Mutations in a minibinder against the UPF0246 protein JMN32_19960

The binder covers a lysine-rich surface of JMN32_19960, a UPF0246 protein from Bacteroidota. At its centre is a helix with exposed aromatic side chains, bordered by strands, loops and parts of neighbouring helices. The structures here, and all the gains, losses and ties, are computed estimates rather than measurements.

Target sequence: MIAIVSPAKTLDFETEYSHEHTLPRFQKEALELIDELKKRSEEDISTLMSISDKLAELNVERYHNFTKKKDPAHAKQAVFAFQGDVYQGLQAETFSQEELEYSQQHFRILSGLYGLIRPLDLIQPYRLEMGTRLKVSEHANLYEFWQDKIAKQLKKDLKAQGDNLLINLASNEYFKSVDTKQLKARIIDVDFKDHKNGEYKIISFYAKKARGLMSRFIIKNQPTTVEELKAFDYEGYYFDEKNSTEDLLAFKRG

Starting binder, 90 residues: LSVDVSTADGRRLVELALEIVAAYRNGDHEAYAAALNEHDALAERMGAAAEEVRDRLMEVLQVDDGSDIPEPELDEFDRQLQRLHGLANQ

The predicted pose of the binder on its target:
């Protein structure tokens, strides 16, 4: 099985991590997108991405420093560079070498810039959310730019590790970039609910960390079946059979 | 968005909502959980007086697919809370 997750907006390129690495597989596409972003002013980036002037300035600098070198000194393995809530749940810094090698075959990170990232792929600092309405040549947005490229690569990755089972732990913004008609995989969605005010609700902040926790469970336990995922119990979550379907695994806590 | 900020409970309800937004933005899971739990308990004690703030907070914090809160929606909620906080200090 392969688990897919969203990237993070928060990045850490200052902490060094001594591990093997791989190179991004859509480097040509990433450079094309960077060339388009470099045409924008700070004000244009602030408007395009709905970010502060300070964040826009940072990202304009990132785009201009983005290099076409395959192994740039300022690059870092993606799974250690991303610092958002999913990655707080994942805790990749605690993985053994064997677990990192497993993740290279069974874990994927969606990206507006890189398309489909393996955990040990070297990435450079960037911001480009998949839902950003960036025009690139005749393409009105990133969903048009990526077309079926992400799905085609993910189909190859699924075949290489020996099944057709995709565990969707990504947001809808990112998962929309995966052409499911081209992929033709069995896709399992996963929900995480917390008890609040007498009801079970999807709380954004808790659900994001839980996606990381499920990704951790998959890497630590190396399941081969959907049934094995029902054993997920990290941080007080348990399987909610009543609200689950064949292709939706619901979990709740509280 | 309204609550009676002339009362200690109304002021505290607004302060907790601001703490939840700040914890969310900082990625501070411990502070977020503590502030949200205290907000829930306070809103329960206040009853109808907290209803608008509590319901708006839950509307902002819930996203159907568990994705990020849209930045414009979070910014608007933060502005509304800052306005109420400013009235409390008059």
């Amino acid at each position: 099985m392969i688990a897919i997750v969203s990237p993070a907006k928060t990045l850490d390129f200052e902490t060094e991590y001594s591990h093997e690495h791989t190179l991004p597989r859509f480097q040509k596409e990433a450079l094309e997108l960077i060339d388009e972003l470099k045409k924008r002013s700070e004000e244009d980036i602030s408007t395009l991405m709905s970010i502060s002037d300070k964040l826009a300035e940072l990202n304009v600098e990132r785009y201009h420093n983005f290099t076409k070198k395959k192994d740039p000194a300022h690059a870092k393995q993606a799974v250690f560079a991303f610092q958002g809530d999913v990655y707080q749940g994942l805790q990749a810094e605690t993985f053994s070498q064997e677990e990192l090698e497993y993740s290279q075959q069974h874990f994927r990170i969606l990206s507006g810039l890189y398309g489909l990232i393996r955990p040990l792929d070297l990435i450079q600092p960037y911001r480009l959310e998949m839902g950003t309405r960036l025009k690139v040549s005749e393409h009105a947005n990133l969903y048009e730019f990526w077309q079926d490229k992400i799905a085609k690569q993910l189909k190859k990755d699924l075949k290489a590790q020996g099944d057709n089972l995709l565990i969707n732990l990504a947001s809808n913004e990112y998962f929309k970039s995966v052409d499911t008609k081209q992929l033709k995989a069995r896709i399992i969605d996963v929900d995480f609910k917390d008890h609040k005010n007498g009801e079970y609700k999807i709380i954004s902040f808790y659900a994001k960390k839980a996606r990381g926790l499920m990704s951790r469970f998959i890497i630590k336990n190396q399941p081969t079946t959907v049934e094995e995922l029902k054993a997920f119990d990290y941080e007080g979550y348990y399987f909610d059979e009543k609200n689950s379907t064949e292709d939706l695994l619901a979990f709740k806590r509280g | 968005l309204s609550v009676d900020v002339s009362t200690a409970d109304g002021r505290r309800l607004v302060e907790l909502a601001l703490e939840i937004v700040a914890a969310y933005r900082n990625g501070d899971h411990e502070a977020y959980a503590a502030a949200l739990n205290e907000h829930d308990a306070l809103a329960e004690r206040m009853g109808a007086a907290a209803e608008e703030v509590r319901d708006r907070l839950m509307e902002v914090l819930q996203v159907d697919d568990g994705s990020d809160i849209p930045e414009p929606e979070l910014d608007e909620f933060d502005r509304q809370l800052q306005r109420l906080h400013g009235l409390a200090n008059q």

In the starting model, the binder's Y24, H29 and Y32 gather around target F205, while Y32, A33 and L36 lie against target Y206. On one side, binder L36, N37 and D40 meet target K196. The loop after the binder's third helix runs past target S204 and reaches N172, R211, K9 and K208. Each step makes one mutation in the best design so far, called the reference, and is compared with it.

Step 1. For L36→V, the predicted result is a large loss of binding relative to the reference, here the starting design. L36, on the binder's second helix, rests against target K196 and Y206, whereas the valine variant cannot be placed on the target with confidence. Valine is shorter and less comfortable in a helix, so it may fail to fill the space between the lysine and the ring. Leucine stays.

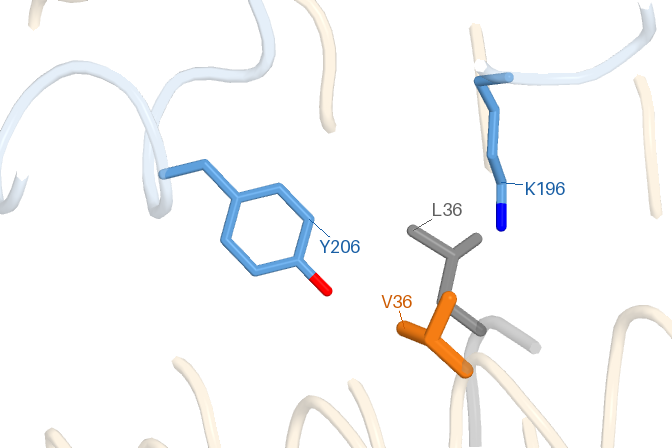
L36→V beside target K196 and Y206, with the old side chain in gray, the new one in orange and target residues in blue. Here and below, any dashes link polar atoms that lie close in one sampled model; only those that persist from model to model count as bonds in the text.

Step 2. D68→H yields a much looser binder in the prediction. In the loop after the third helix, D68 forms salt bridges with target K9 and K208. With histidine there is no reliable model of the complex to inspect, but a mostly neutral ring is presumably a poor substitute for a carboxylate between positive charges. The mutation is dropped.

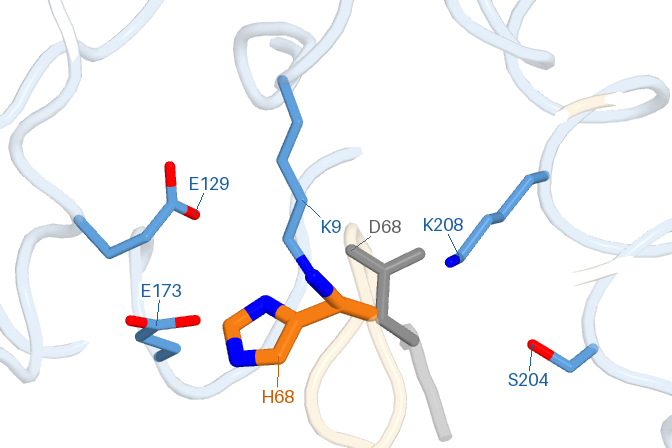
D68→H with target K9, E129, E173, S204 and K208.

Step 3. D28→L seems to hurt predicted binding badly. D28 lies in the loop just before the binder's second helix and only grazes target F205, yet the variant has no well-defined position on the target. So faint a contact does not explain the loss. Aspartate often caps the start of a helix, and leucine may unsettle that turn. The reference is unchanged.

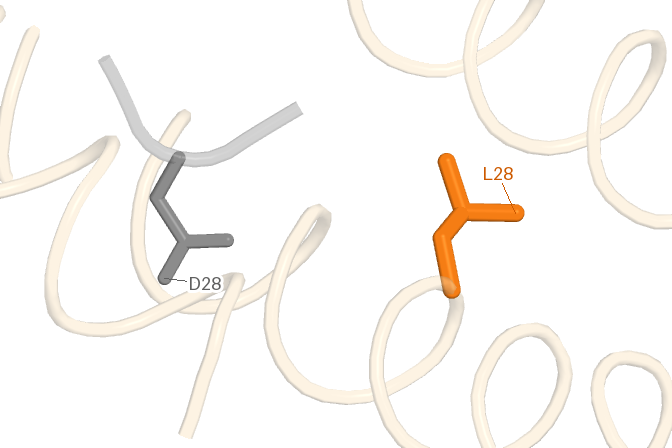
D28→L, with the variant overlaid on the reference pose and no target residue near enough to draw.

Step 4. Versus the reference, the D68→L variant is expected to be by far the weaker binder. Leucine cannot make the aspartate's salt bridges to target K9 and K208, and again no trustworthy arrangement of the complex emerges. Since a polar ring and a hydrocarbon both fare badly here, the missing negative charge is the likeliest common cause. D68 is retained.

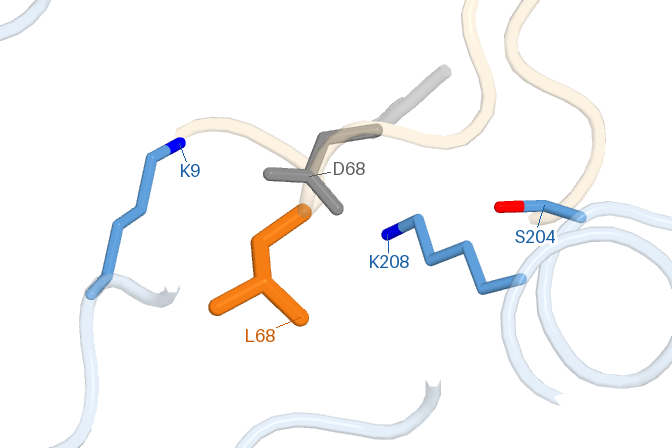
D68→L with target K9, S204 and K208.

Step 5. With G27→H, the modelled hold on the target is firmer than the reference's. The glycine, in the loop between the binder's first two helices, offers only a backbone hydrogen bond to target Q88. Histidine keeps that bond, and its ring settles against target D85 and hydrogen bonds to it. Supplying a donor to this carboxylate plausibly accounts for the gain, and the variant becomes the reference.

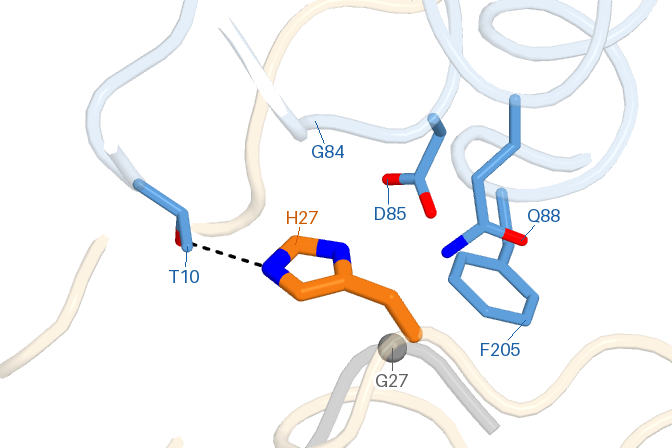
G27→H with target T10, G84, D85, Q88 and F205.

Step 6. Q62→V, just past the binder's third helix, is predicted to favor binding. Both side chains lean on target K201, so the differences lie elsewhere. Binder V63 gains a main-chain hydrogen bond with the backbone of target I202, while binder Y32 loses its packing on target I203 and binder N37 its hydrogen bond to target K196. The smaller residue may let the two backbones pair more closely, outweighing those losses. V62 is carried forward.

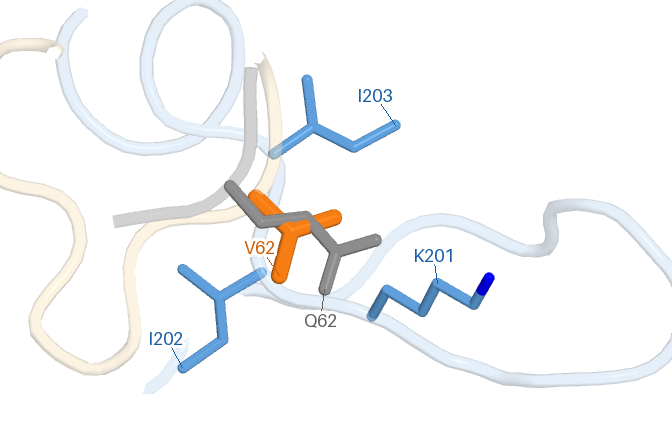
Q62→V with target K201, I202 and I203.

Step 7. For R54→M, the calculation gives a loss of binding relative to the reference. Arginine and methionine alike only brush target N197 from the binder's third helix, and the one other change is that binder D40 now packs against target K196. These contacts leave the loss unexplained. Arginine is kept.

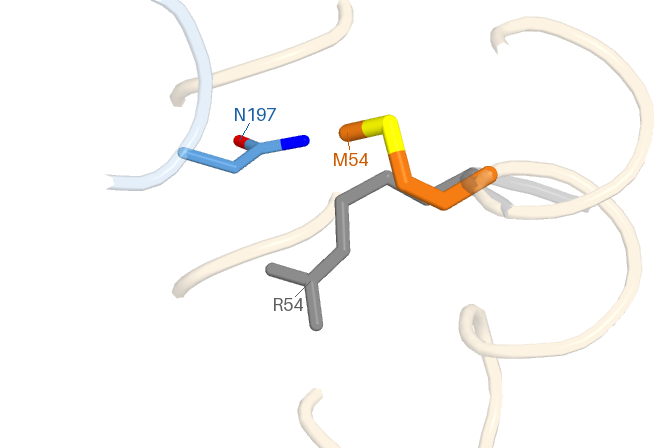
R54→M beside target N197.

Step 8. V62→A yields a binder computed to be about equivalent to the reference. Alanine gives up the packing on target K201 and just skims I202 and I203. Meanwhile binder R54 comes against target N197, and the backbone of binder G66 hydrogen bonds to target R211. Either these contacts compensate, or the benefit at position 62 owes more to removing glutamine than to valine's particular shape. The reference keeps V62.

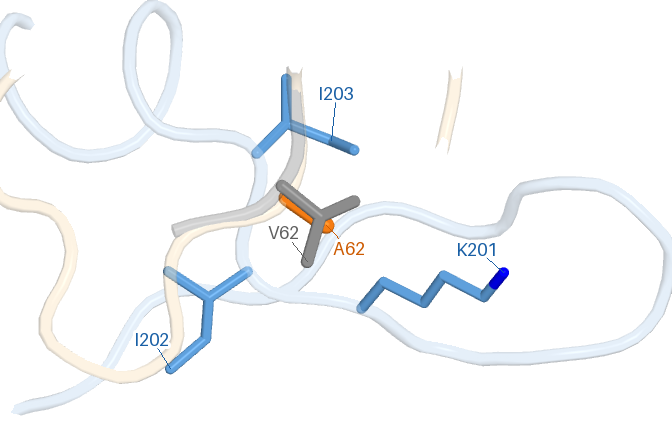
V62→A with target K201, I202 and I203.

Step 9. D40→L seems to help binding in the model. On the binder's second helix, a salt bridge with target K196 gives way to nonpolar packing against the same lysine. Binder Y32 regains target I203, binder N37 recovers its hydrogen bond to K196, and the backbone of binder G66 bonds to target R211, although binder M58 loses contact with K196. Lysine has a long hydrocarbon stem, and covering it while N37 supplies a polar partner may be worth more than an exposed ion pair. L40 joins the reference.

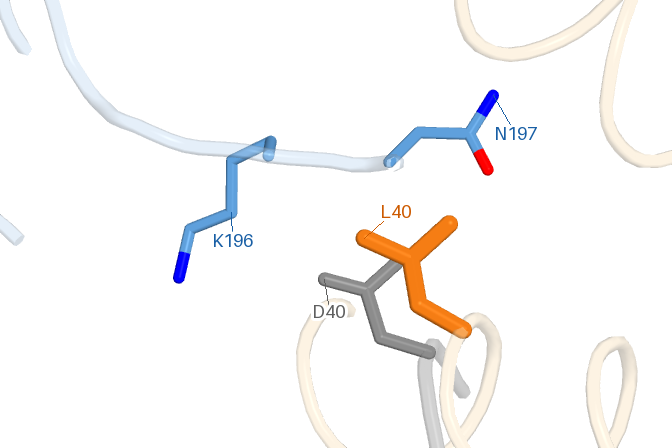
D40→L with target K196 and N197.

Step 10. Versus the reference, the S67→G variant is predicted to be the stronger binder. This loop residue hydrogen bonds to target S204 through its backbone, with or without a side chain. Around it, binder Y24 gains a hydrogen bond to target K208, and binder D65 trades a bond to the side chain of target N172 for one to its backbone. Packing is lost between binder Y32 and target I203, and between binder D68 and target K208, though the salt bridge there survives. Glycine's conformational freedom may let the loop sit with less strain. G67 is adopted.

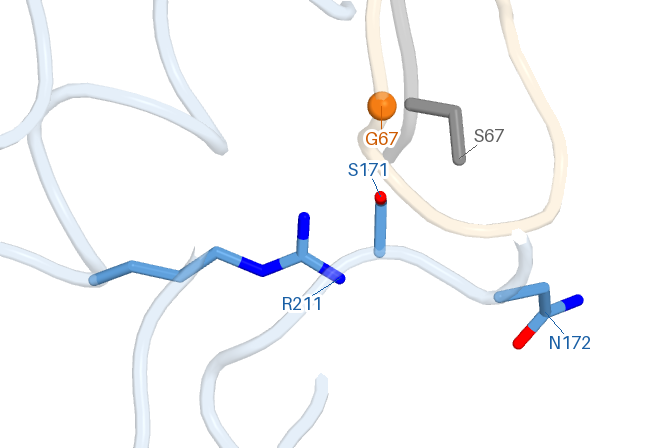
S67→G with target S171, N172 and R211.

Step 11. Judged against the reference, the I69→Q variant's computed hold on the target is far looser. I69, in the same binder loop, makes only glancing contact with target S204, and the glutamine variant finds no convincing placement. Direct contact hardly accounts for this. The isoleucine may instead brace the loop and help position its neighbour D68. It stays in place.

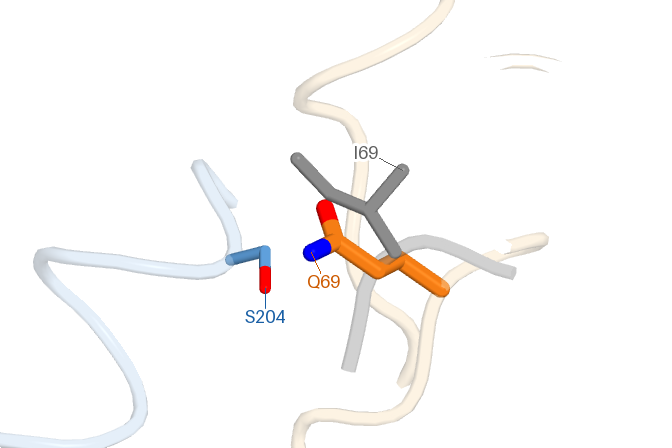
I69→Q near target S204, with the variant overlaid on the reference pose.

Step 12. E76→R, on the binder's fourth helix, has an essentially neutral influence on predicted binding. Neither glutamate nor arginine makes a lasting contact with the target, which is probably why the charge can be reversed even though the binding surface is basic. The mutation is not carried forward.

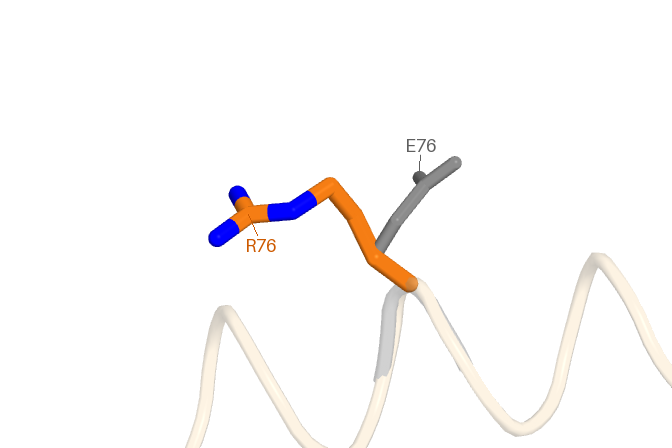
E76→R, with no target residue near enough to draw.

Step 13. For D28→T, the modelled result is parity with the reference. Threonine, like aspartate, scarcely reaches target F205. Set beside the leucine of step 3, this suggests that the position needs a small polar side chain more than a charge, consistent with the ability of both aspartate and threonine to cap a helix. D28 remains.

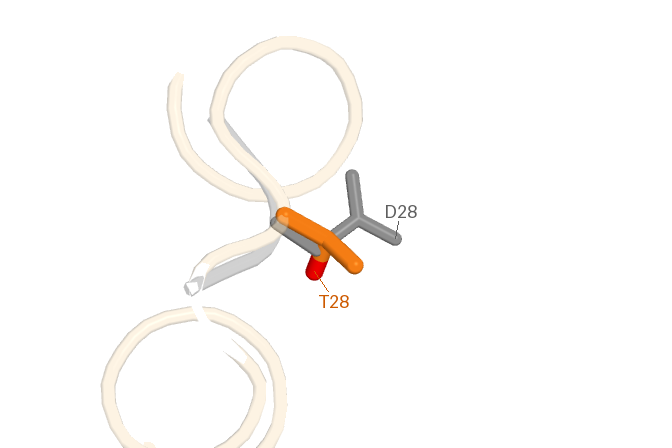
D28→T, with no target residue close enough to show.

Step 14. Y24→W yields what is expected to be a much looser binder. From the binder's first helix, the tyrosine lies against target F205 and hydrogen bonds to K208. Tryptophan presses on target S204, F205 and K208, and binder Y32 regains target I203, but the hydrogen bond is gone. The extra packing apparently cannot make up for the missing hydroxyl, or the larger ring may crowd the site. Tyrosine is retained.

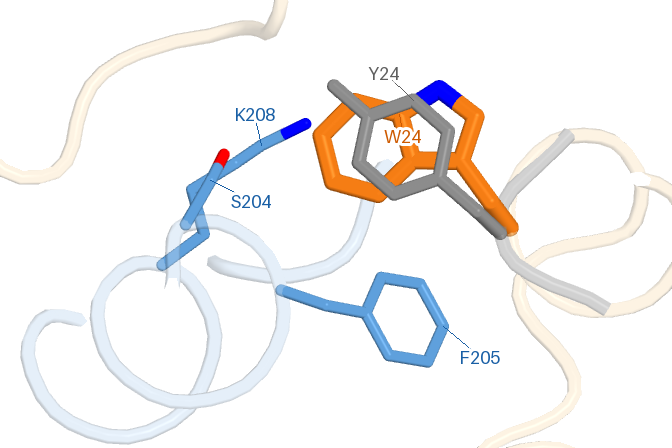
Y24→W with target S204, F205 and K208.

The best design of the series is the one from step 10. It carries G27→H, D40→L, Q62→V and S67→G, ranks far above the start in predicted binding, and has a confidently modelled interface.

Final binder: LSVDVSTADGRRLVELALEIVAAYRNHDHEAYAAALNEHLALAERMGAAAEEVRDRLMEVLVVDDGGDIPEPELDEFDRQLQRLHGLANQ

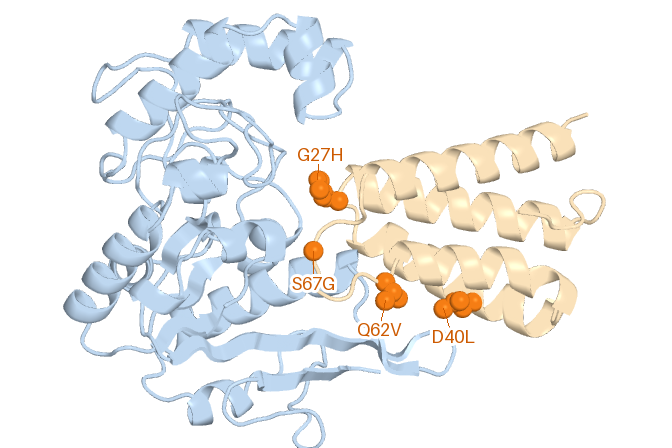
The whole final complex, with the target in pale blue, the binder in pale orange and the side chains that differ from the start as orange spheres.

Against this target, the predictions favor a binder that surrounds target F205 with rings at binder positions 24, 29 and 32. Tyrosine suits position 24, where it can also bond to target K208, and histidines at 27 and 29 serve target D85. The target's lysines call for different partners: K9 and K208 favor the carboxylate of binder D68, whereas K196 favors leucines at binder positions 36 and 40, with N37 as its hydrogen-bonding partner.

From binder residue 61 to 67, much of the modelled contact runs through the backbone, to target I202, S204 and R211. Small side chains do well there, with valine or alanine at 62 and glycine at 67. The predictions argue against removing the charge at 68, shortening L36 to valine or enlarging Y24 to tryptophan. They also call for care at binder positions that hardly meet the target: keep 28 small and polar, and prefer arginine to methionine at 54 and isoleucine to glutamine at 69.